# Mutating a minibinder against a halobacterial output domain

The binder covers a helix and an adjoining loop on a Halobacterial output domain-containing protein from unclassified Halobacteriales, a surface mixing aromatic and acidic side chains.

Target: MASDDPLDDLYADDTPYDRERLVDTVGEFVQVDPDTGEPVQMAAFFDLDPKSQAVALLLYRQVAVELGEIAEDDVAVDALWVDKHSDGEEFEIIDHLYDFEFTTDSDGTMGFYVPRNRIVTALDYLERRA

Starting binder: SPEEELREYYIRHGQAAVAAAERRHGERDPELVREAERALERIRAAAERGDFDEAMRLVPELYRRVFNQ

The predicted pose of the binder on its target:
């Protein structure tokens, strides 16, 4: 339900990131297989260090949620999944996942995702490495 | 076996968390490192008795403690 009330301009933006920026930045490194929803790593992805590869993959999960390819409740991935889709090794990746200021672990699991309010920080990180 | 793989998985993560504690806190907070070592002992005991629900609970708690989460 959209509103044309000018007072609504005073509300903080409840989408704290630019969807086009998310897609453009992530798409340089990881795209979405149209048949399966699986990640398709582009050539530029393999030029990133493994720490930045993990960020690109976590942001891909957010794109996949926005595209409806995965459910929001399934957005989190573990370090083993990141290892399988990148050049990083699981035990190095887990250290990075806990150390990033923009990631959160899923309650009581070793799954990680980038919360919506931290997507801008993660995009800043990835763009500085590109 | 799948059970042996799970046992090794949780113990290896516990060991990795202790190594992270030593790296991040060893000079400034050696008590946190000792706390992490005690947590690893609990993780190992749970994994060795096959209580993987408990191991799965304990490993993330240790990582969060080590990374101040």
């Amino acid at each position: 339900m959209a509103s044309d009330d000018p007072l609504d301009d005073l509300y903080a933006d409840d989408t704290p990131y630019d969807r086009e920026r998310l897609v453009d930045t992530v798409g340089e490194f990881v795209q979405v297989d149209p048949d399966t929803g699986e990640p398709v790593q582009m050539a530029a992805f393999f030029d990133l260090d493994p720490k930045s590869q993990a960020v690109a993959l976590l942001l891909y999960r957010q794109v996949a949620v926005e595209l409806g390819e995965i459910a929001e409740d399934d957005v989190a991935v573990d370090a083993l999944w990141v290892d399988k889709h990148s050049d990083g090794e699981e035990f190095e990746i887990i250290d990075h996942l806990y150390d990033f200021e923009f990631t959160t672990d899923s309650d009581g699991t070793m799954g990680f995702y980038v919360p919506r309010n931290r997507i801008v920080t993660a995009l800043d990180y990835l763009e500085r490495r590109a | 076996s799948p059970e042996e793989e799970l046992r090794e998985y949780y113990i290896r993560h516990g060991q990795a968390a202790v190594a992270a504690a030593e790296r991040r806190h060893g000079e400034r907070d050696p008590e946190l490192v000792r706390e992490a070592e005690r947590a690893l002992e609990r993780i190992r005991a749970a994994a060795e008795r096959g209580d993987f629900d408990e191991a799965m609970r304990l490993v993330p708690e240790l990582y969060r403690r080590v990374f101040n989460q």

All structures and binding changes here come from computation, with nothing measured in the lab.

The binder has 69 residues, and every higher number belongs to the target. Initially, binder helix 1 rests on F91, I94 and M110 and forms salt bridges to D95 and D99, while helix 3 covers Y98, T109 and M110. Each mutant is built on the current lead, beginning with this design.

## A20V and Y63K

Problem: Do A20V and Y63K improve or worsen predicted binding?

Solution: They improve it greatly. In helix 1, V20 reaches target Y98, where alanine had no steady contact. In helix 3, Y63 lay against I94, Y98 and M110; K63 packs against Y98, D105 and F112 and hydrogen-bonds to the backbone of T109, M110 and G111. Lysine's amine plausibly suits this loop's carbonyls, though the mutations share the credit. The pose shifts, and binder R23 and R24 lose their original salt bridges. This mutant becomes the current lead.

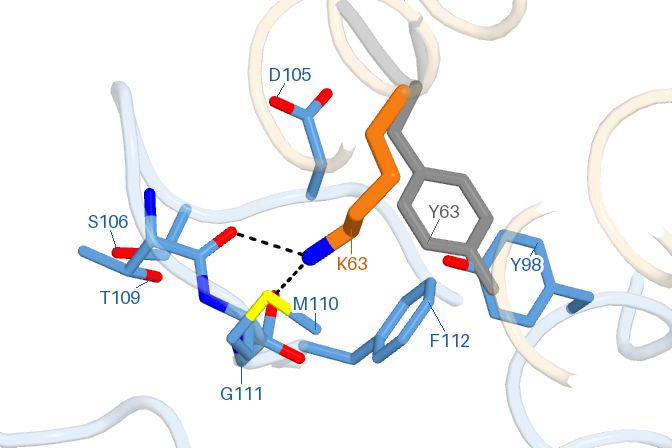
Y63K near target Y98, D105 and T109–F112, with the old binder overlaid on the new pose; old side chain gray, new orange, target blue. Each close-up shows one of several predicted models, with close polar atoms joined by dashes; a bond that most other predictions lack is treated as absent in the text.

## E8L and R12K

Problem: Is the E8L, R12K mutant a predicted improvement or regression?

Solution: Neither; it performs on par. Both helix 1 positions keep their packing, 8 on target F91 and 12 on F91 and I94. K12 adds a salt bridge to D95 without evident benefit, and the lead stays.

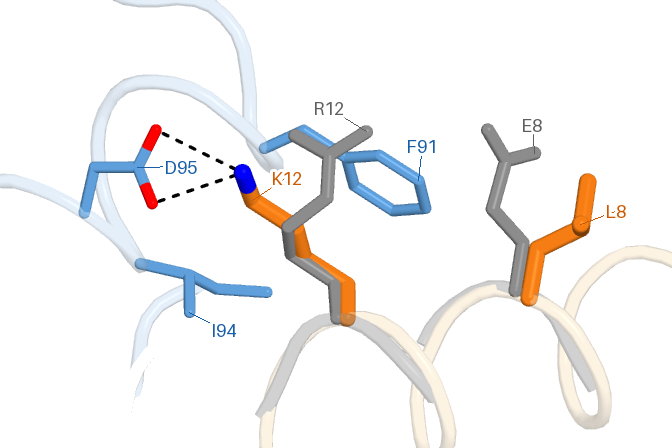
E8L and R12K beside target F91, I94 and D95.

## E8I and F67K

Problem: Briefly, what do E8I and F67K do to modelled binding?

Solution: They impair it. I8 still touches target F91. In helix 3, F67 packed against Y98, D105 and F112; K67 keeps Y98 and F112 and hydrogen-bonds to Y98, F100 and T103. These bonds may not repay the loss of a well-fitted ring.

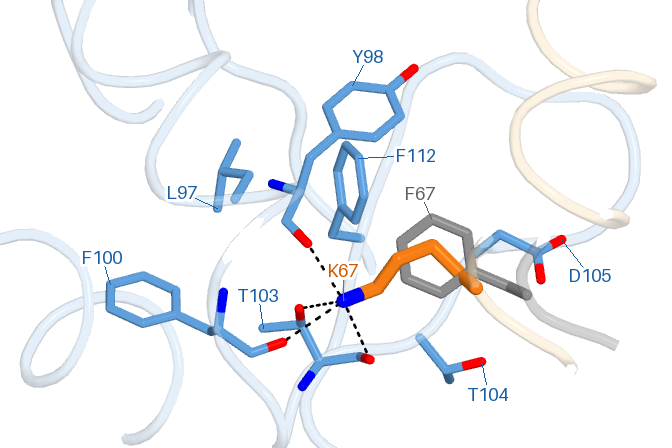
F67K among target Y98, F100, T103 and F112.

## A16L and F67R

Problem: Do A16L and F67R cost any predicted binding?

Solution: Yes, a great deal, and no reliable pose emerges. A16, in helix 1, lay against target Y98, where leucine may not fit. Arginine meanwhile puts a charge where F67 offered a hydrophobic face.

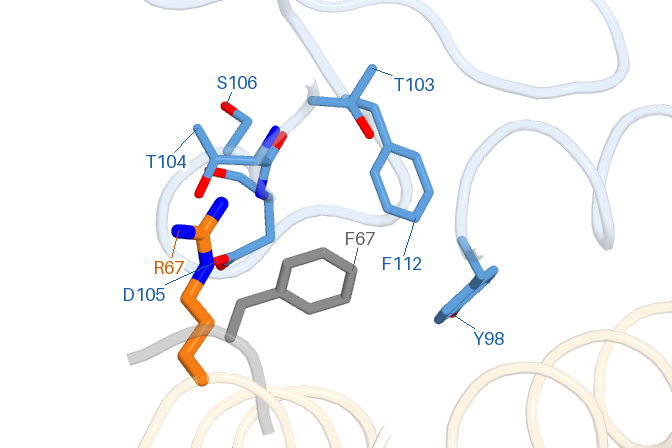
F67R overlaid on the lead's pose, near target Y98, D105 and F112.

## R23K and F67Q

Problem: Is the R23K, F67Q mutant expected to bind less or more avidly?

Solution: Far less avidly, with no dependable pose. Lysine keeps the charge that paired helix 1's R23 with target D99, so losing F67's aromatic packing is a plausible cause, though neither mutation is isolated.

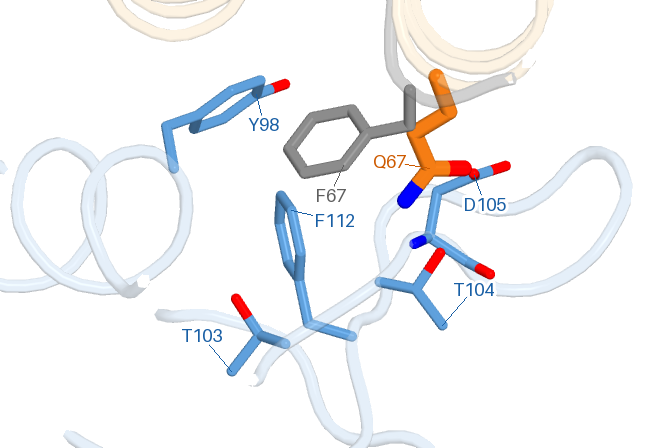
F67Q overlaid on the lead's pose, near target Y98, D105 and F112.

## Y10L and R64V

Problem: Should Y10L with R64V be prioritized?

Solution: No; predicted binding falls. Y10, in helix 1, packs against target M110, which the smaller leucine only grazes. In helix 3, R64 and V64 both merely brush the loop, though valine removes a positive charge near D105 and D107.

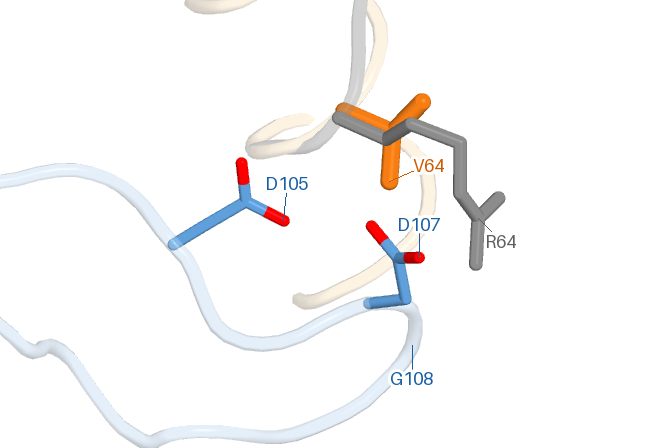
R64V beside target D105, D107 and G108.

## P60E and R64D

Problem: Do P60E and R64D strengthen or weaken modelled binding?

Solution: They weaken it sharply, leaving the pose uncertain. P60, in helix 3, rested on target G108, T109 and M110. Both replacements bring negative charge toward a loop carrying D105 and D107, so repulsion is likely.

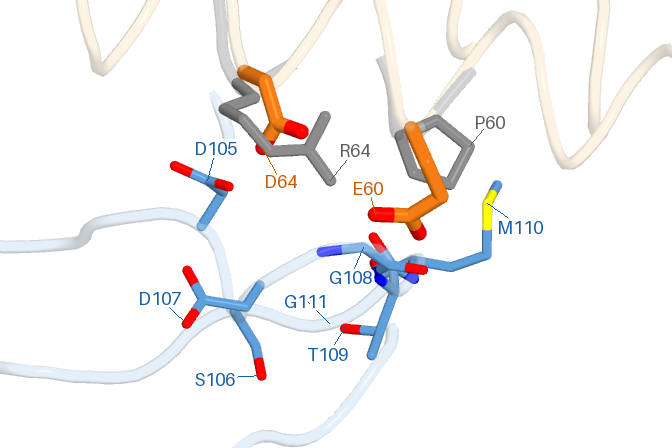
P60E and R64D overlaid on the lead's pose, along target D105–G111.

## A17L and V59L

Problem: Is A17L with V59L a predicted step forward or back?

Solution: A long step back, with no credible pose. A17 in helix 1 touched target Y98, and V59 in helix 3 touched M110. Larger side chains may overfill these snug contacts.

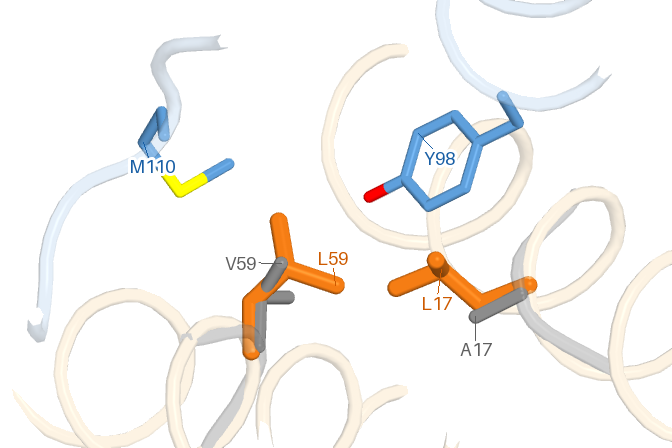
A17L and V59L overlaid on the lead's pose, near target Y98 and M110.

## A19K and P60Q

Problem: In short, how do A19K and P60Q affect predicted binding?

Solution: They improve it. Position 19, in helix 1, has no steady target contact either way, and Q60 covers G108, T109 and M110 as proline did. Elsewhere, binder Y9 gains F91, and R23 hydrogen-bonds to the backbone of Y98 and D99. The mutated residues' own contacts do not explain the gain, although replacing proline may relax helix 3. This mutant becomes the current lead.

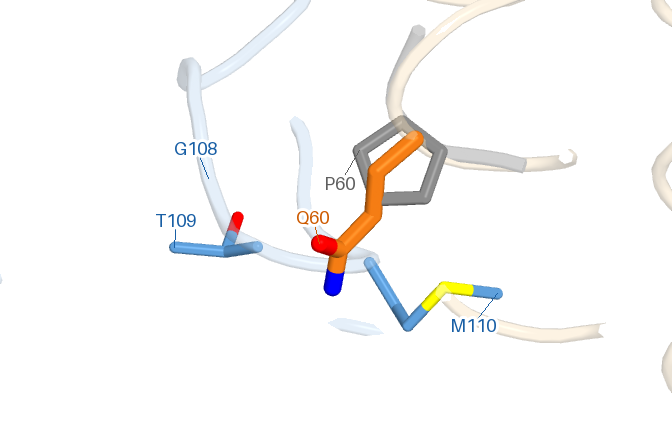
P60Q against target G108, T109 and M110.

## H13S and K63F

Problem: Is there a predicted price for H13S and K63F?

Solution: Yes, a steep one, and the binder docks differently. H13, in helix 1, packed against target I94, Y98 and M110 and hydrogen-bonded to Y98; serine only skims E90. F63 packs against those same residues but cannot replace lysine's backbone hydrogen bonds or its salt bridge to D105.

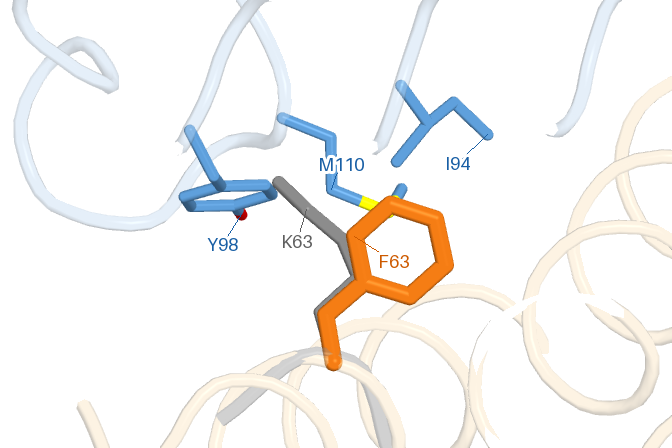
K63F near target I94, Y98 and M110, with the old binder overlaid on the new pose.

## R12W and Q60A

Problem: Should R12W with Q60A bind less or more tightly in the model?

Solution: Much less tightly. R12 packed against target F91 and I94, hydrogen-bonded to F91's backbone and paired with D95. In a shifted pose, tryptophan keeps F91 but turns toward A79, L80 and D83, while A60 loses the loop. Both helices appear to give up a foothold.

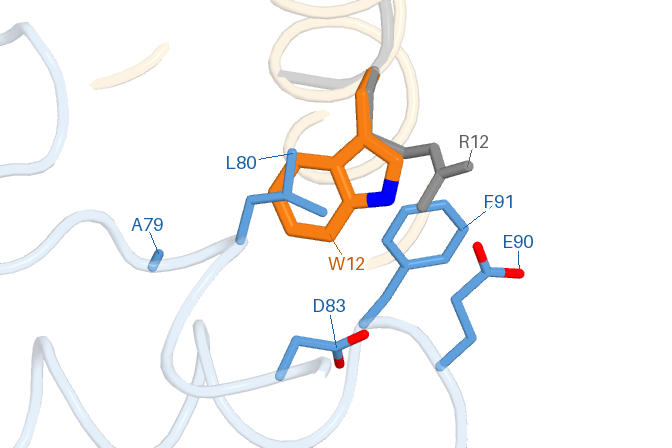
R12W near target A79, L80, D83 and F91, with the old binder overlaid on the new pose.

## R24H and F67H

Problem: Does the R24H, F67H mutant deserve priority?

Solution: No; predicted binding plunges and the pose is unresolved. R24, in helix 1, hydrogen-bonded to target F100's backbone despite lying near the like-charged R118. Histidine may be too short there, and too polar to replace F67.

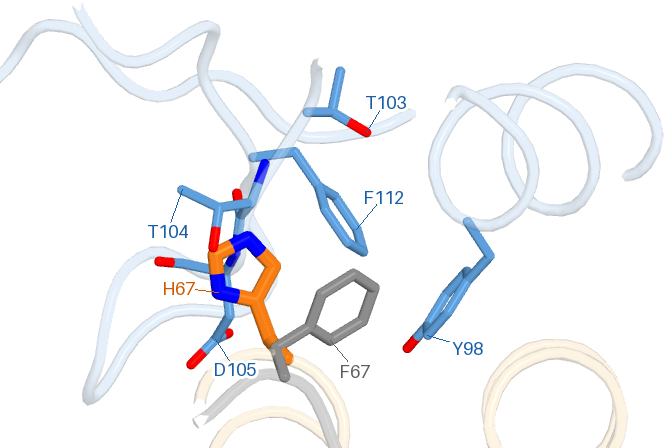
F67H overlaid on the lead's pose, near target Y98, D105 and F112.

## R23K and R64T

Problem: Do R23K and R64T help or hurt predicted binding?

Solution: They hurt it badly. K23 keeps the salt bridge to target D99 but loses arginine's backbone hydrogen bonds, suggesting that charge alone may not suffice. T64 forfeits the salt bridge R64 makes with D107 in the current lead, and binder R24 also releases F100.

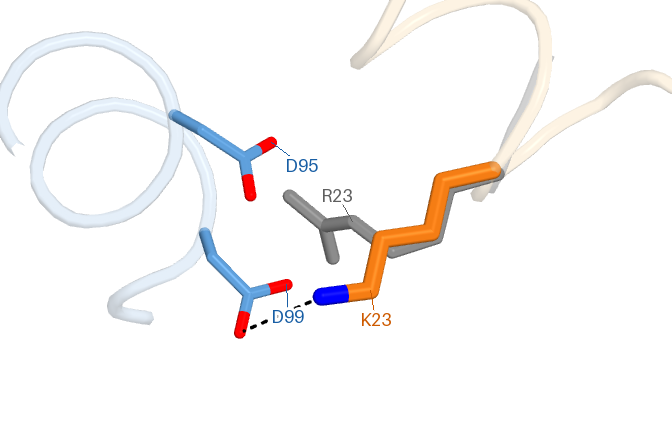
R23K near target D95 and D99, with the old binder overlaid on the new pose.

## R24M and M56V

Problem: Is R24M with M56V a computed advance or setback?

Solution: A major setback, without a trustworthy pose. Methionine cannot make R24's hydrogen bond to target F100, and valine may fall short of M110, which M56 touched from helix 3.

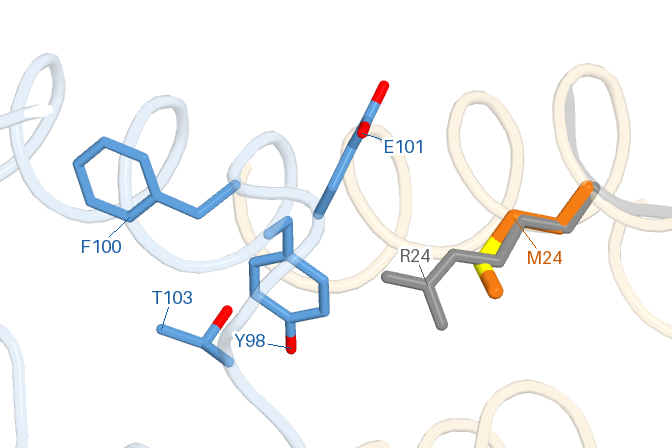
R24M overlaid on the lead's pose, near target Y98, F100 and E101.

## H13S and A17L

Problem: Briefly, what is predicted for H13S and A17L?

Solution: Binding is severely impaired, and the pose changes. S13 scarcely reaches target M110, and L17 meets M110 instead of Y98. Both positions thus abandon Y98, which probably helps seat helix 1.

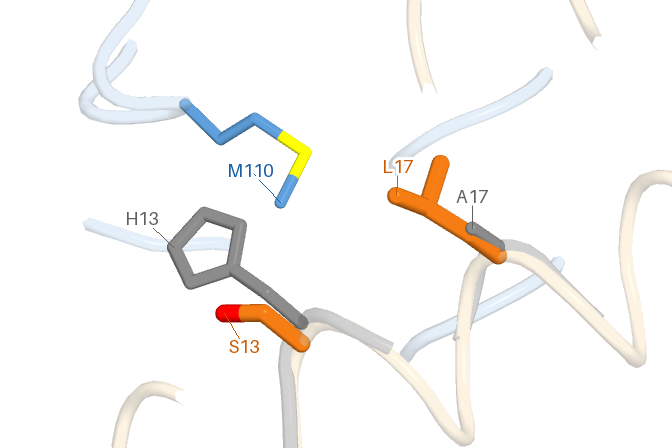
H13S and A17L near target M110, with the old binder overlaid on the new pose.

## A17E and K63M

Problem: Do A17E and K63M sacrifice any modelled binding?

Solution: Yes, much of it, and the pose shifts. E17 hardly touches target Y98, where alanine packed. M63 keeps Y98 and F112 but loses the D105 salt bridge and backbone hydrogen bonds, hinting that lysine's amine matters beyond its length.

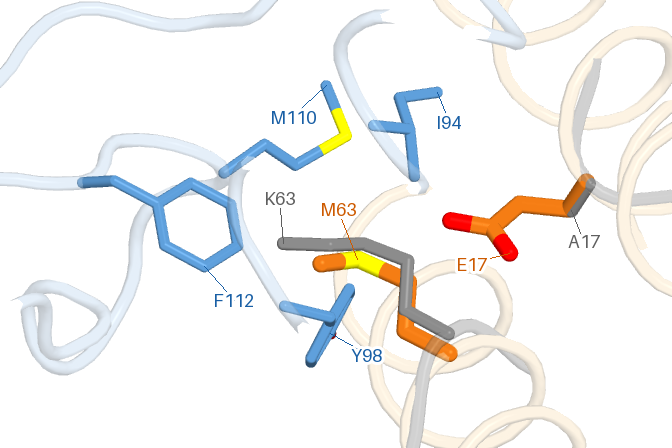
A17E and K63M near target Y98, M110 and F112, with the old binder overlaid on the new pose.

## K63E and R64V

Problem: Is the K63E, R64V mutant predicted to hold on less or more firmly?

Solution: Far less firmly, with no settled pose. The mutations remove the binder's partners for target D105 and D107, and glutamate probably repels the aspartate and carbonyls that welcomed lysine.

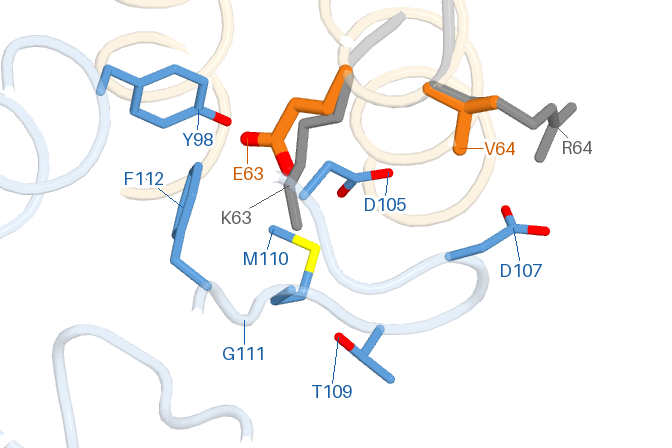
K63E and R64V overlaid on the lead's pose, near target D105, D107 and T109–F112.

## V20Y and Q60T

Problem: Is V20Y with Q60T worth prioritizing?

Solution: No; expected binding drops steeply, and no convincing pose appears. Tyrosine may crowd target Y98 where valine fitted, while branched threonine may suit helix 3 and its contact with G108–M110 less well than glutamine.

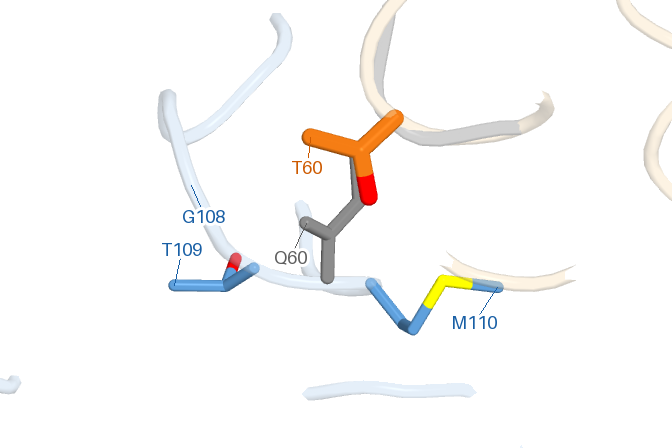
Q60T overlaid on the lead's pose, beside target G108, T109 and M110.

## E8I and F67W

Problem: Do E8I and F67W raise or lower predicted binding?

Solution: They lower it greatly. In a different pose, I8 loses target F91. W67 keeps Y98 but trades T104, D105 and F112 for D99 and a hydrogen bond to D95, perhaps because its larger ring cannot fit phenylalanine's site.

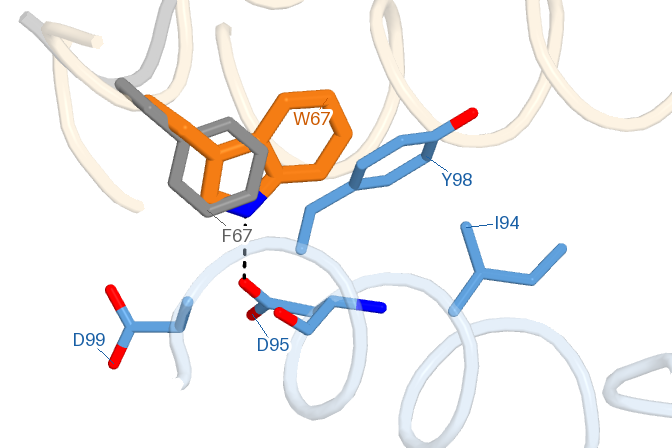
F67W near target D95, Y98 and D99, with the old binder overlaid on the new pose.

## What the target wants

The best design carries A19K, A20V, P60Q and Y63K. It is predicted to bind far better than the start, with a confidently modelled interface.

Final binder: SPEEELREYYIRHGQAAVKVAERRHGERDPELVREAERALERIRAAAERGDFDEAMRLVQELKRRVFNQ

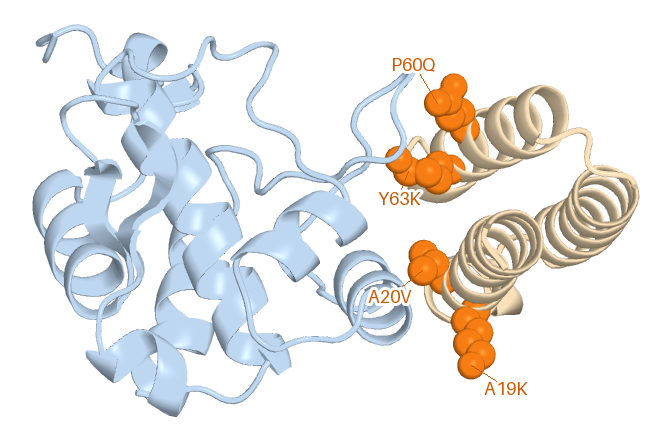
The final complex, target pale blue and binder pale orange, with side chains differing from the start as orange spheres.

Because the mutations come in pairs, individual preferences are inferences. The predictions favor surrounding target Y98 with compact binder residues A16, A17 and V20, plus the hydrogen-bonding H13. They favor lysine at 63, reaching D105 and the T109–G111 backbone, and phenylalanine at 67, against Y98 and F112. Binder Y9, Y10, M56, V59 and Q60 cover M110, while arginines at 12, 23, 24 and 64 engage D95, D99, the F100 backbone and D107.

Leucine at 8 with lysine at 12 appears tolerated. The predictions disfavor extra bulk against Y98, acidic residues facing the D105–D107 loop, shorter side chains around M110, and every tested replacement of K63 or F67.